User: Which surface of the SPOR domain-containing protein from Comamonas aquatica does this antibody Fv cover?

Target: MPGKFYLNAGVYAQAANVDKAVQQLQGAKLNALRQAVSSSKGDLTRLRIGPFDTRQQAEQAAAKAKQLRIDASVFQHPRG

Starting Fv: VH: EVQLVQSGAEVKKPGESLRISCKGSGYTDTDVWVEWVRQMPGKGLEWMGDILLSRSKTNYSPSFQGHVTISADKSISTAYLQWSSLKASDTAMYYCARGTPNGLGAMQYWGQGTLVTVSS VL: DIVMTQTPLSLPVTPGEPASISCKSSQSLSSDFPDDNELTWYLQKPGQSPQLLIYWVSMRASGVPDRFSGSGSGTDFTLKISRVEAEDVGVYYCQNDNLKTPTFGQGTKLEIK

Structure prediction before any mutation:
């Protein structure tokens, strides 16, 4: 969603690992978003968290994700 | 604790073959890519290619395609870099590296390097 | 392939002073989302293997002091050291990692003067 903030939570090679991460995030009430990615390294899954209305909300969510050992970096979706 | 241990330094003559190795340990879960990086004397880092150990799927830098062969033996967590015919210009330090399970692509773990010297 | 260009190539610094290294990519590292900026920084200390410093533009790797910071987007990226210490000597490399052919910058040699 344009103008909203998200977390980049990485790109996964195995579906089981992304499923595990999603379950952990859902348990912490974080909205996990999957995106299929075709690459030279094969079919991968990109994991994001969001959307958030403010950068501060995204940063707070990143701290929660880190407690689950999921590194997450804040970014803002381009505004049209 | 993830560790990458590379085979020892090599002194070779032009035209000889060579295979060097990169053995991983302390890795307990997700298959990841093992990367090969060349550093010529006094020069920077160059990505050569990589391999996914679980399926032996390889990618090569266009600069190295056809010049080296990357392979693996997943039963012993080992990747290989191989030349069928070495040239003097292959004299370099060769590193293996790997990322984290979440597929960041960043090379978090590095081997100690294998110095290959090719001289006539 | 994406060319990564670092400036400066040589960076003499007085201990305690800040340092800044620029990395520019020949193509935008972003797409629909800015998180496609998978830009990484490494340090290779003299006689050592490279070590990861920063990934995803600005995320410090485990054990990296907070005096190191990364920023940027699109084609322009920067590594900053707020206060250089003697242990920071070495060659700094940026790398794109856009899930294709990763490429390194040519390196910036940081020295104490």
């Amino acid at each position: 969603m344009p103008g909203k903030f998200y977390l980049n939570a990485g790109v996964y090679a195995q579906a089981a690992n992304v499923d595990k991460a999603v379950q952990q995030l859902q348990g912490a009430k974080l909205n996990a978003l999957r995106q299929a990615v075709s690459s030279s390294k094969g079919d991968l899954t990109r994991l994001r968290i969001g959307p958030f209305d403010t950068r501060q909300q995204a940063e707070q969510a990143a701290a929660k994700a880190k407690q689950l050992r999921i590194d997450a970096s804040v970014f803002q979706h381009p505004r049209g | 604790e993830v560790q990458l241990v590379q085979s020892g330094a090599e002194v070779k003559k032009p035209g000889e073959s060579l295979r060097i190795s990169c053995k991983g340990s302390g890795y307990t879960d997700t298959d990841v890519w093992v990367e090969w990086v060349r550093q010529m004397p006094g020069k920077g880092l160059e990505w050569m290619g990589d391999i996914l150990l679980s399926r032996s799927k390889t990618n090569y830098s266009p600069s190295f395609q056809g010049h080296v062969t990357i392979s693996a033996d997943k039963s012993i967590s080992t990747a290989y870099l191989q030349w069928s015919s070495l040239k003097a210009s292959d004299t370099a330090m060769y590193y293996c590296a790997r990322g984290t399970p979440n597929g960041l692509g960043a090379m978090q773990y590095w081997g100690q390097g294998t110095l290959v010297t090719v001289s006539s | 392939d994406i060319v990564m260009t670092q400036t400066p190539l040589s960076l003499p610094v007085t201990p305690g002073e800040p340092a800044s290294i620029s990395c520019k990519s020949s193509q935008s590292l972003s797409s629909d989302f800015p998180d496609d900026n998978e830009l990484t920084w490494y340090l290779q200390k003299p006689g050592q293997s490279p070590q990861l410093l920063i990934y995803w533009v600005s995320m410090r790797a485990s054990g990296v002091p907070d005096r190191f910071s990364g920023s940027g987007s699109g084609t322009d990226f920067t590594l900053k050291i707020s206060r250089v210490e003697a242990e920071d000597v070495g060659v700094y490399y940026c790398q794109n990692d856009n899930l294709k052919t990763p490429t390194f910058g040519q390196g910036t040699k940081l020295e104490i003067k």

Reply: It covers a face of strands and adjoining loops. VH meets target Gln14, the Val11–Tyr12 stretch and the Ser40–Lys41 loop, while VL lies across target Arg46, Arg48 and Asp71 to Pro78. Numbering is sequential along each chain. All structures and outcomes here are computed predictions, not assay measurements.

User: With the starting Fv as the baseline, what do VH R55Y, VH N59Y and VL L99R do?

Reply: The mutant ranks worse, and its placement is uncertain. In the baseline, VH Arg55 has no lasting contact, VH Asn59 hydrogen-bonds to target Ser40, and VL Leu99 rests against target Val11 and Leu44. A charged arginine may suit that nonpolar patch poorly.

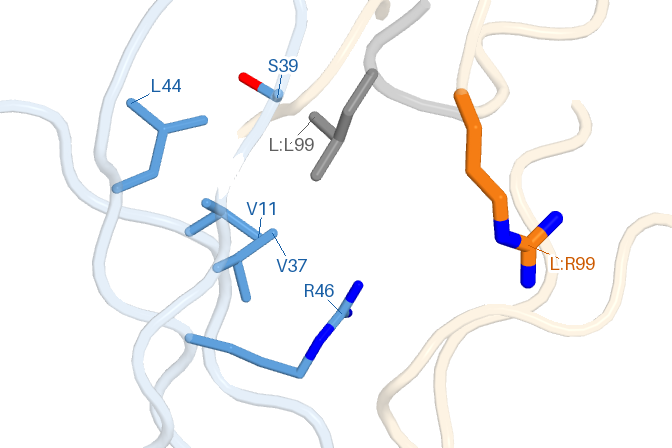
VL L99R is overlaid on the baseline pose near target Val11 and Leu44, with the old side chain gray, the new one orange and target residues blue. Dashes in these pictures mark polar contacts in a single prediction; the text counts only contacts that most of the models share.

User: How about VH N102H, VL E38Y and VL Y55G?

Reply: This set is predicted to destabilize the complex, leaving no reliable pose. VH Asn102 pairs backbone to backbone with target Val11, VL Glu38 forms a salt bridge with target Arg46, and VL Tyr55 hydrogen-bonds to target Asp71. Removing the VL charge and hydroxyl could explain the drop.

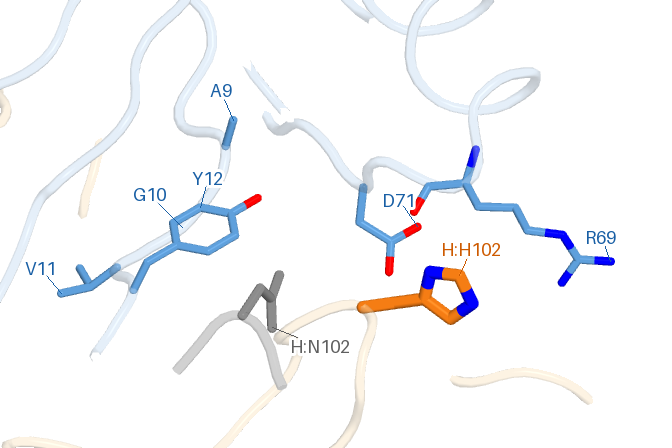
VH N102H is overlaid on the baseline pose near target Val11 and Tyr12.

User: And VH N102G, VH G103F and VL K100L?

Reply: These rank worse, without a dependable pose. VH Asn102 lies against target Tyr12, while VH Gly103 and VL Lys100 only graze target Val11 and Ser40, respectively. Moving bulk along CDR-H3 might disturb its fit against the strand.

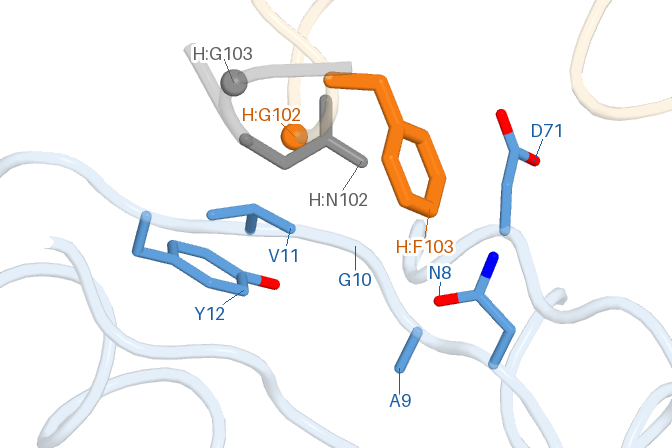
VH N102G and G103F are overlaid on the baseline pose near target Gly10, Val11 and Tyr12.

User: What follows from VH T30S, P101I and N102F?

Reply: The mutant ranks worse and cannot be placed with confidence. VH Thr30 and Pro101 have only glancing contacts, with target Gln14 and Tyr12. Losing proline's rigidity might loosen the neighboring backbone bond to target Val11.

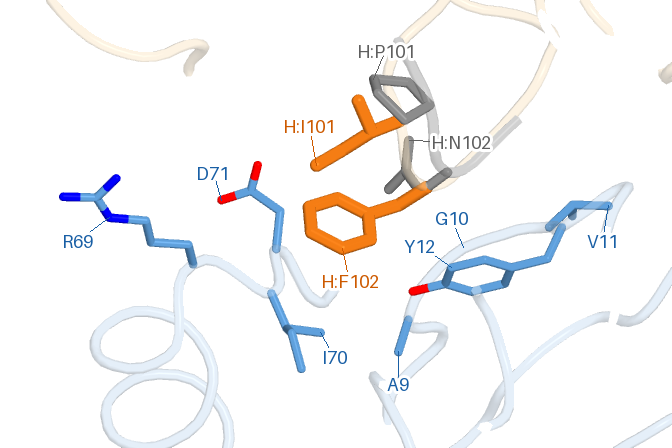
VH N102F and P101I appear near target Val11, Tyr12 and Asp71.

User: What about VH D50H, VL F33H and VL L99I?

Reply: Predicted stability falls, and the pose is uncertain. The replacements remove the acid of VH Asp50, paired with target Lys41, and put a more polar ring where VL Phe33 meets target Arg48, Phe75 and His77. They also reshape VL Leu99 beside target Val11 and Leu44. Any of these could contribute.

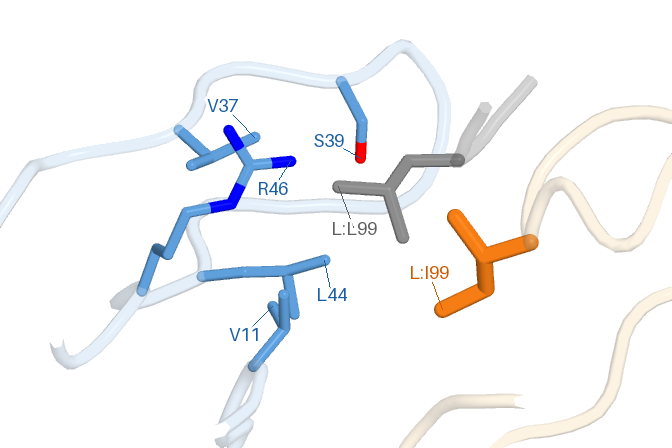
VL L99I is shown near target Val11, Val37 and Leu44.

User: How do VH D50Y, N102L and G103V fare?

Reply: They rank about level with the baseline, which stays. The pose shifts, and VH Tyr50 trades the salt bridge for packing on target Ser40 and Lys41 and a hydrogen bond to the Ser40 backbone. VH Leu102 lies on target Asn8, Ala72 and Ser73, VH Val103 makes no lasting contact, and VH Pro101 takes over the backbone bond to target Val11. These gains seem to offset losses, including VL Tyr55's bond to target Asp71.

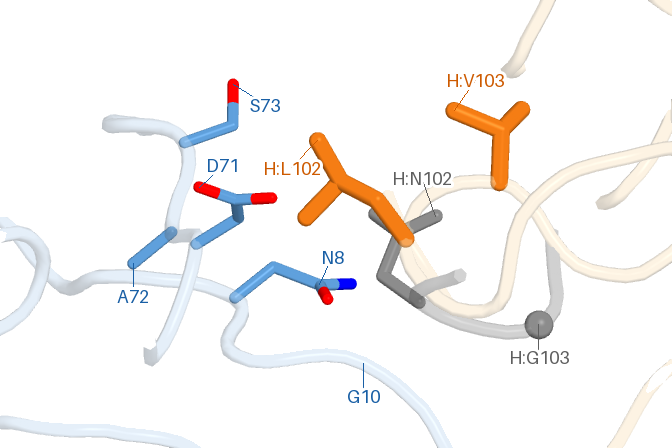
VH N102L and G103V appear near target Asn8, Ala72 and Ser73, with the old binder overlaid on the new pose.

User: And VL F33L, P34L and E38A?

Reply: The ranking is worse, and no trustworthy pose emerges. VL Phe33 and Pro34 cover target Phe75, and VL Glu38 pairs with target Arg46. Losing the rings and the charge together plausibly weakens CDR-L1's fit.

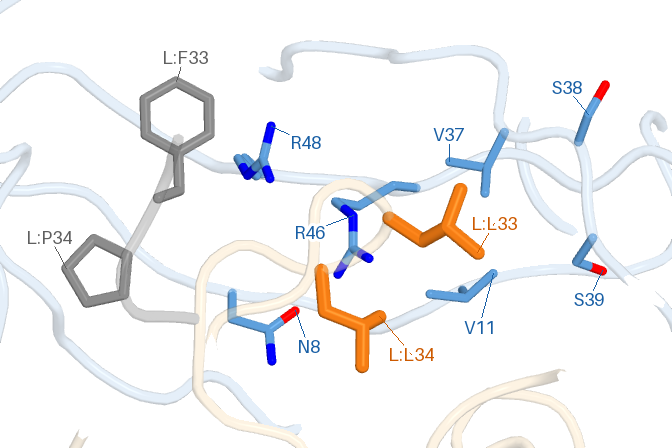
VL F33L and P34L are overlaid on the baseline pose near target Arg46 and Arg48.

User: What happens with VH T30V, VH D31Y and VL P34N?

Reply: They are predicted to destabilize the complex, and its geometry is unclear. VH Asp31 hydrogen-bonds to target Gln14, which VH Thr30 brushes, and VL Pro34 sits on target Phe75 and Pro78. Tyrosine may be too bulky to preserve the Gln14 bond.

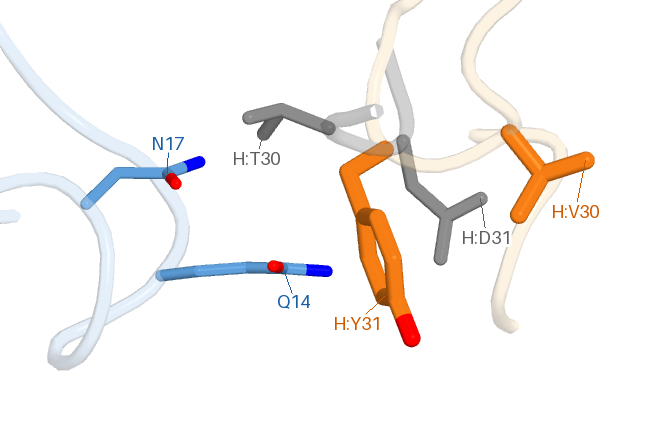
VH D31Y and T30V are overlaid on the baseline pose near target Gln14 and Asn17.

User: What about VH L52D, VL S58A and VL K100D?

Reply: This mutant ranks far better and becomes the baseline. Where lysine only grazed target Ser40, VL Asp100 hydrogen-bonds to its side chain and backbone and packs against target Ser39. A short hydrogen-bond acceptor appears to suit this loop, though it is not tested alone. VH Asp52 and VL Ala58 have no lasting contacts. VH Asp31 gains bonds to the backbone of target Ala13 and Gln14, while VH Glu35 loses target Lys41 and VH Asn59 loses target Ser40.

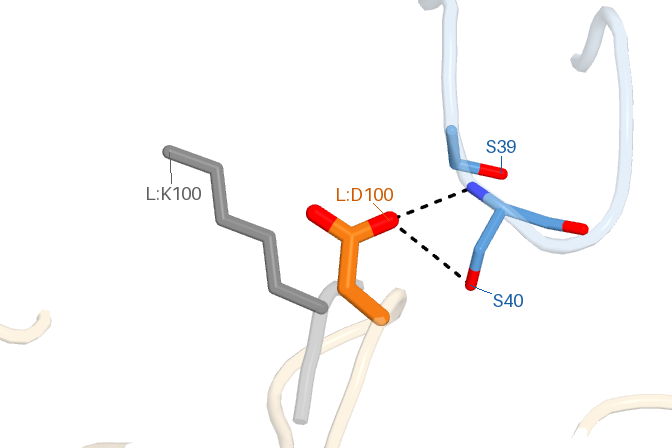
VL K100D is shown beside target Ser39 and Ser40.

User: From there, what do VH D31Y, VH S54T and VL D36N do?

Reply: They rank far worse, with no reliable pose. In the baseline, VH Asp31 hydrogen-bonds to target Ala13, Gln14 and Asn17, VH Ser54 bonds to target Gln14, and VL Asp36 pairs with target Arg48. Removing these acids probably undermines separate polar anchors.

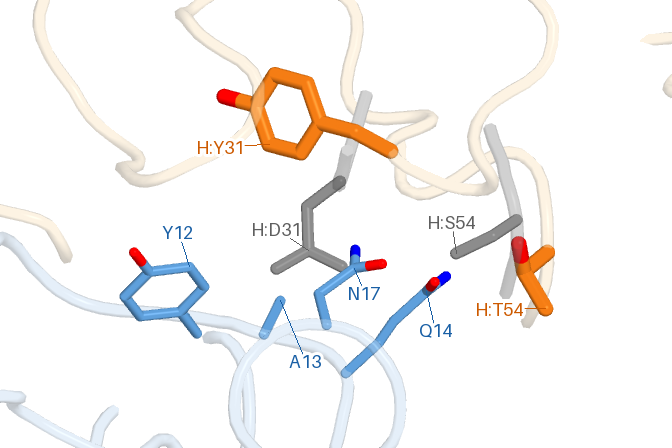
VH D31Y and S54T appear near target Ala13, Gln14 and Asn17.

User: And VH W33I, R55K and G105S?

Reply: Together they are predicted to stabilize the complex, giving a new baseline. VH Ile33 packs against target Lys41 as tryptophan did, so an aromatic ring seems unnecessary. VH Lys55 exchanges arginine's bond to the target Lys41 backbone for bonds to the backbone of target Ala13 and Asp43, which may drive the gain. VH position 105 remains without steady contact. VL Asp36 gains packing on target Asn8, while VH Asp31 loses its bond to target Ala13.

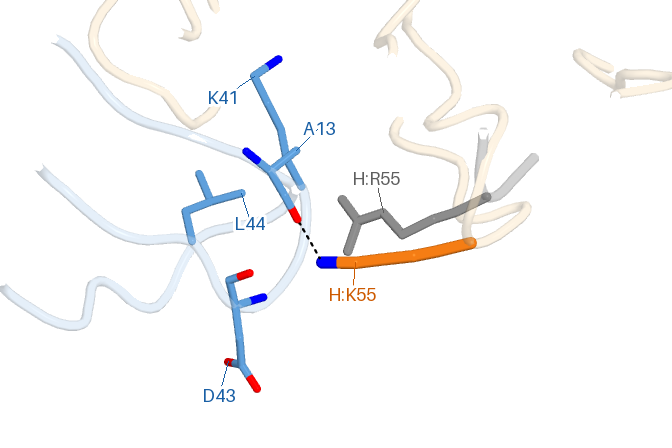
VH R55K is shown near target Ala13, Lys41 and Asp43.

User: How do VH P101A, VL P34T and VL D35N compare?

Reply: The mutant ranks far worse. VL Thr34 gives up proline's packing on target Pro78, VL Asn35 loses an already faint contact, and VH position 101 still only skims the target. Nearby, VL Ser31 and Asp32 release target Arg48, and Asp32 also loses target Gln35. This suggests a rearranged CDR-L1, which a new salt bridge from VL Glu38 to target Arg46 does not offset.

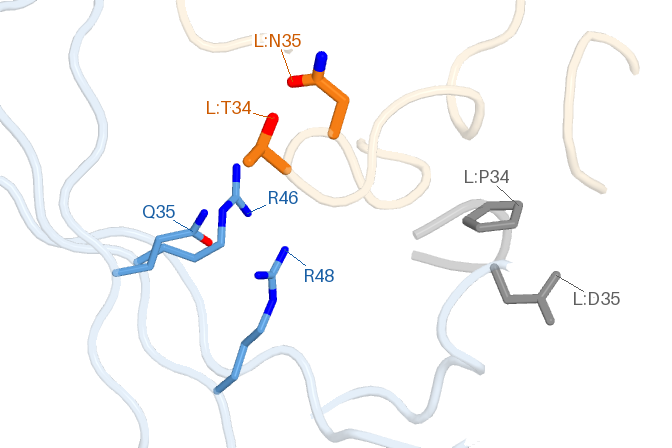
VL P34T and D35N appear near target Gln35, Arg46 and Arg48, with the old binder overlaid on the new pose.

User: What if VH P101A and VL P34T come with VL D36T?

Reply: A large destabilization is predicted. VL Thr36 lacks aspartate's salt bridge to target Arg48 and its packing on target Asn8 and Phe75. VL Thr34 leaves target Pro78 and bonds through its backbone to target Arg46. VL Ser31 and Asp32 again lose their partners, so proline may help hold the loop's shape.

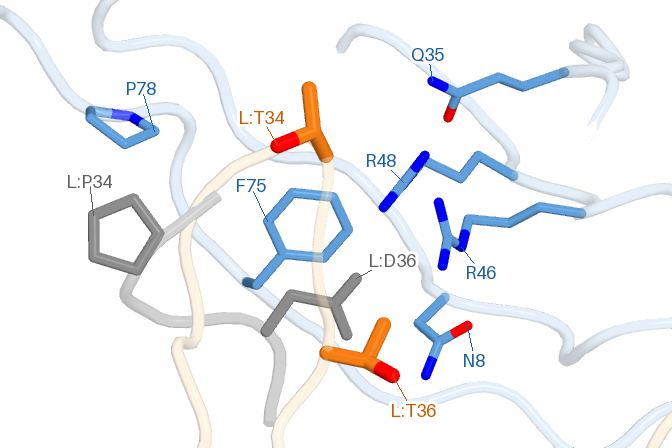
VL D36T and P34T appear near target Arg46, Arg48, Phe75 and Pro78.

User: What about VH D31N, VL F33Y and VL V57A?

Reply: These rank far worse. VL Tyr33 keeps phenylalanine's contacts with target Arg48, Phe75, His77 and Pro78, and VL position 57 stays off the interface. VH Asn31 loses aspartate's contacts with target Gln14 and Asn17, making it the likeliest cause.

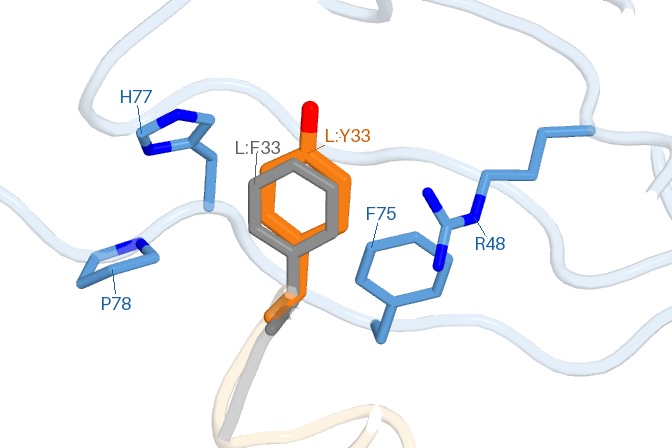
VL F33Y is shown beside target Arg48, Phe75, His77 and Pro78.

User: And VH D31N with VH S54G and VL D35N?

Reply: The complex is predicted to be much less stable. VH Asn31 keeps its packing on target Gln14 but drops the bond to target Asn17, perhaps because an amide accepts hydrogen bonds less strongly than a carboxylate. VH position 54 and VL position 35 make little or no contact either way. VL Ser31 and Asp32 also lose target Arg48, which the replaced residues' own contacts do not explain.

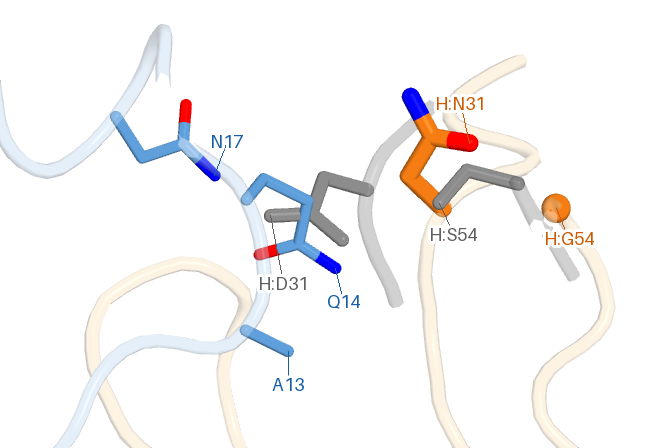
VH D31N and S54G appear near target Ala13, Gln14 and Asn17.

User: Which design is best overall?

Reply: The baseline carrying VH W33I, L52D, R55K and G105S with VL S58A and K100D. It ranks far better than the start and has a confidently predicted interface.

Final Fv: VH: EVQLVQSGAEVKKPGESLRISCKGSGYTDTDVIVEWVRQMPGKGLEWMGDIDLSKSKTNYSPSFQGHVTISADKSISTAYLQWSSLKASDTAMYYCARGTPNGLSAMQYWGQGTLVTVSS VL: DIVMTQTPLSLPVTPGEPASISCKSSQSLSSDFPDDNELTWYLQKPGQSPQLLIYWVAMRASGVPDRFSGSGSGTDFTLKISRVEAEDVGVYYCQNDNLDTPTFGQGTKLEIK

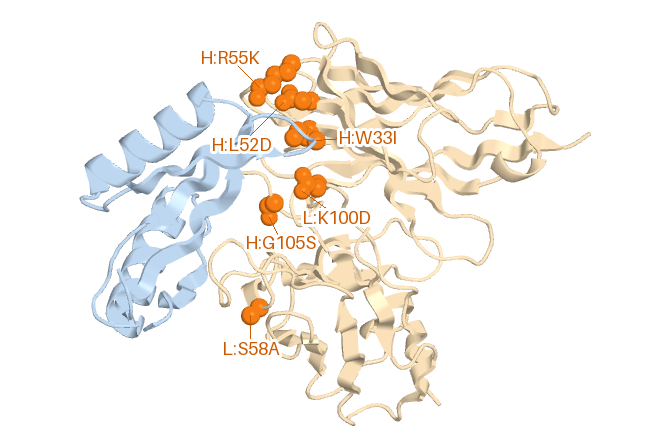
The final complex shows the target in pale blue, the binder in pale orange and side chains that differ from the start as orange spheres.

User: What does this target want from a binder?

Reply: The predictions favor acids facing its basic residues: VH Glu35 and Asp50 at target Lys41, and VL Asp32 and Asp36 at target Arg48. They also favor short hydrogen-bond acceptors, with VH Asp31 at target Asn17 and VL Asp100 at target Ser40, and donors, with VH Lys55 at the target Ala13 and Asp43 backbone and VL Tyr55 at target Asp71.

The modelled packing comes from VL Phe33 and Pro34 around target Pro78, VL Trp56 across target Asn8 to Gly10 and Asp71 to Ser73, VL Leu99 on target Val11 and Leu44, and VH Ile33 on target Lys41.

Every mutant replaces several residues, so individual roles remain inferences. With that limit, the predictions argue against replacing VH Asp31, neutralizing the CDR-L1 acids or removing VL Pro34.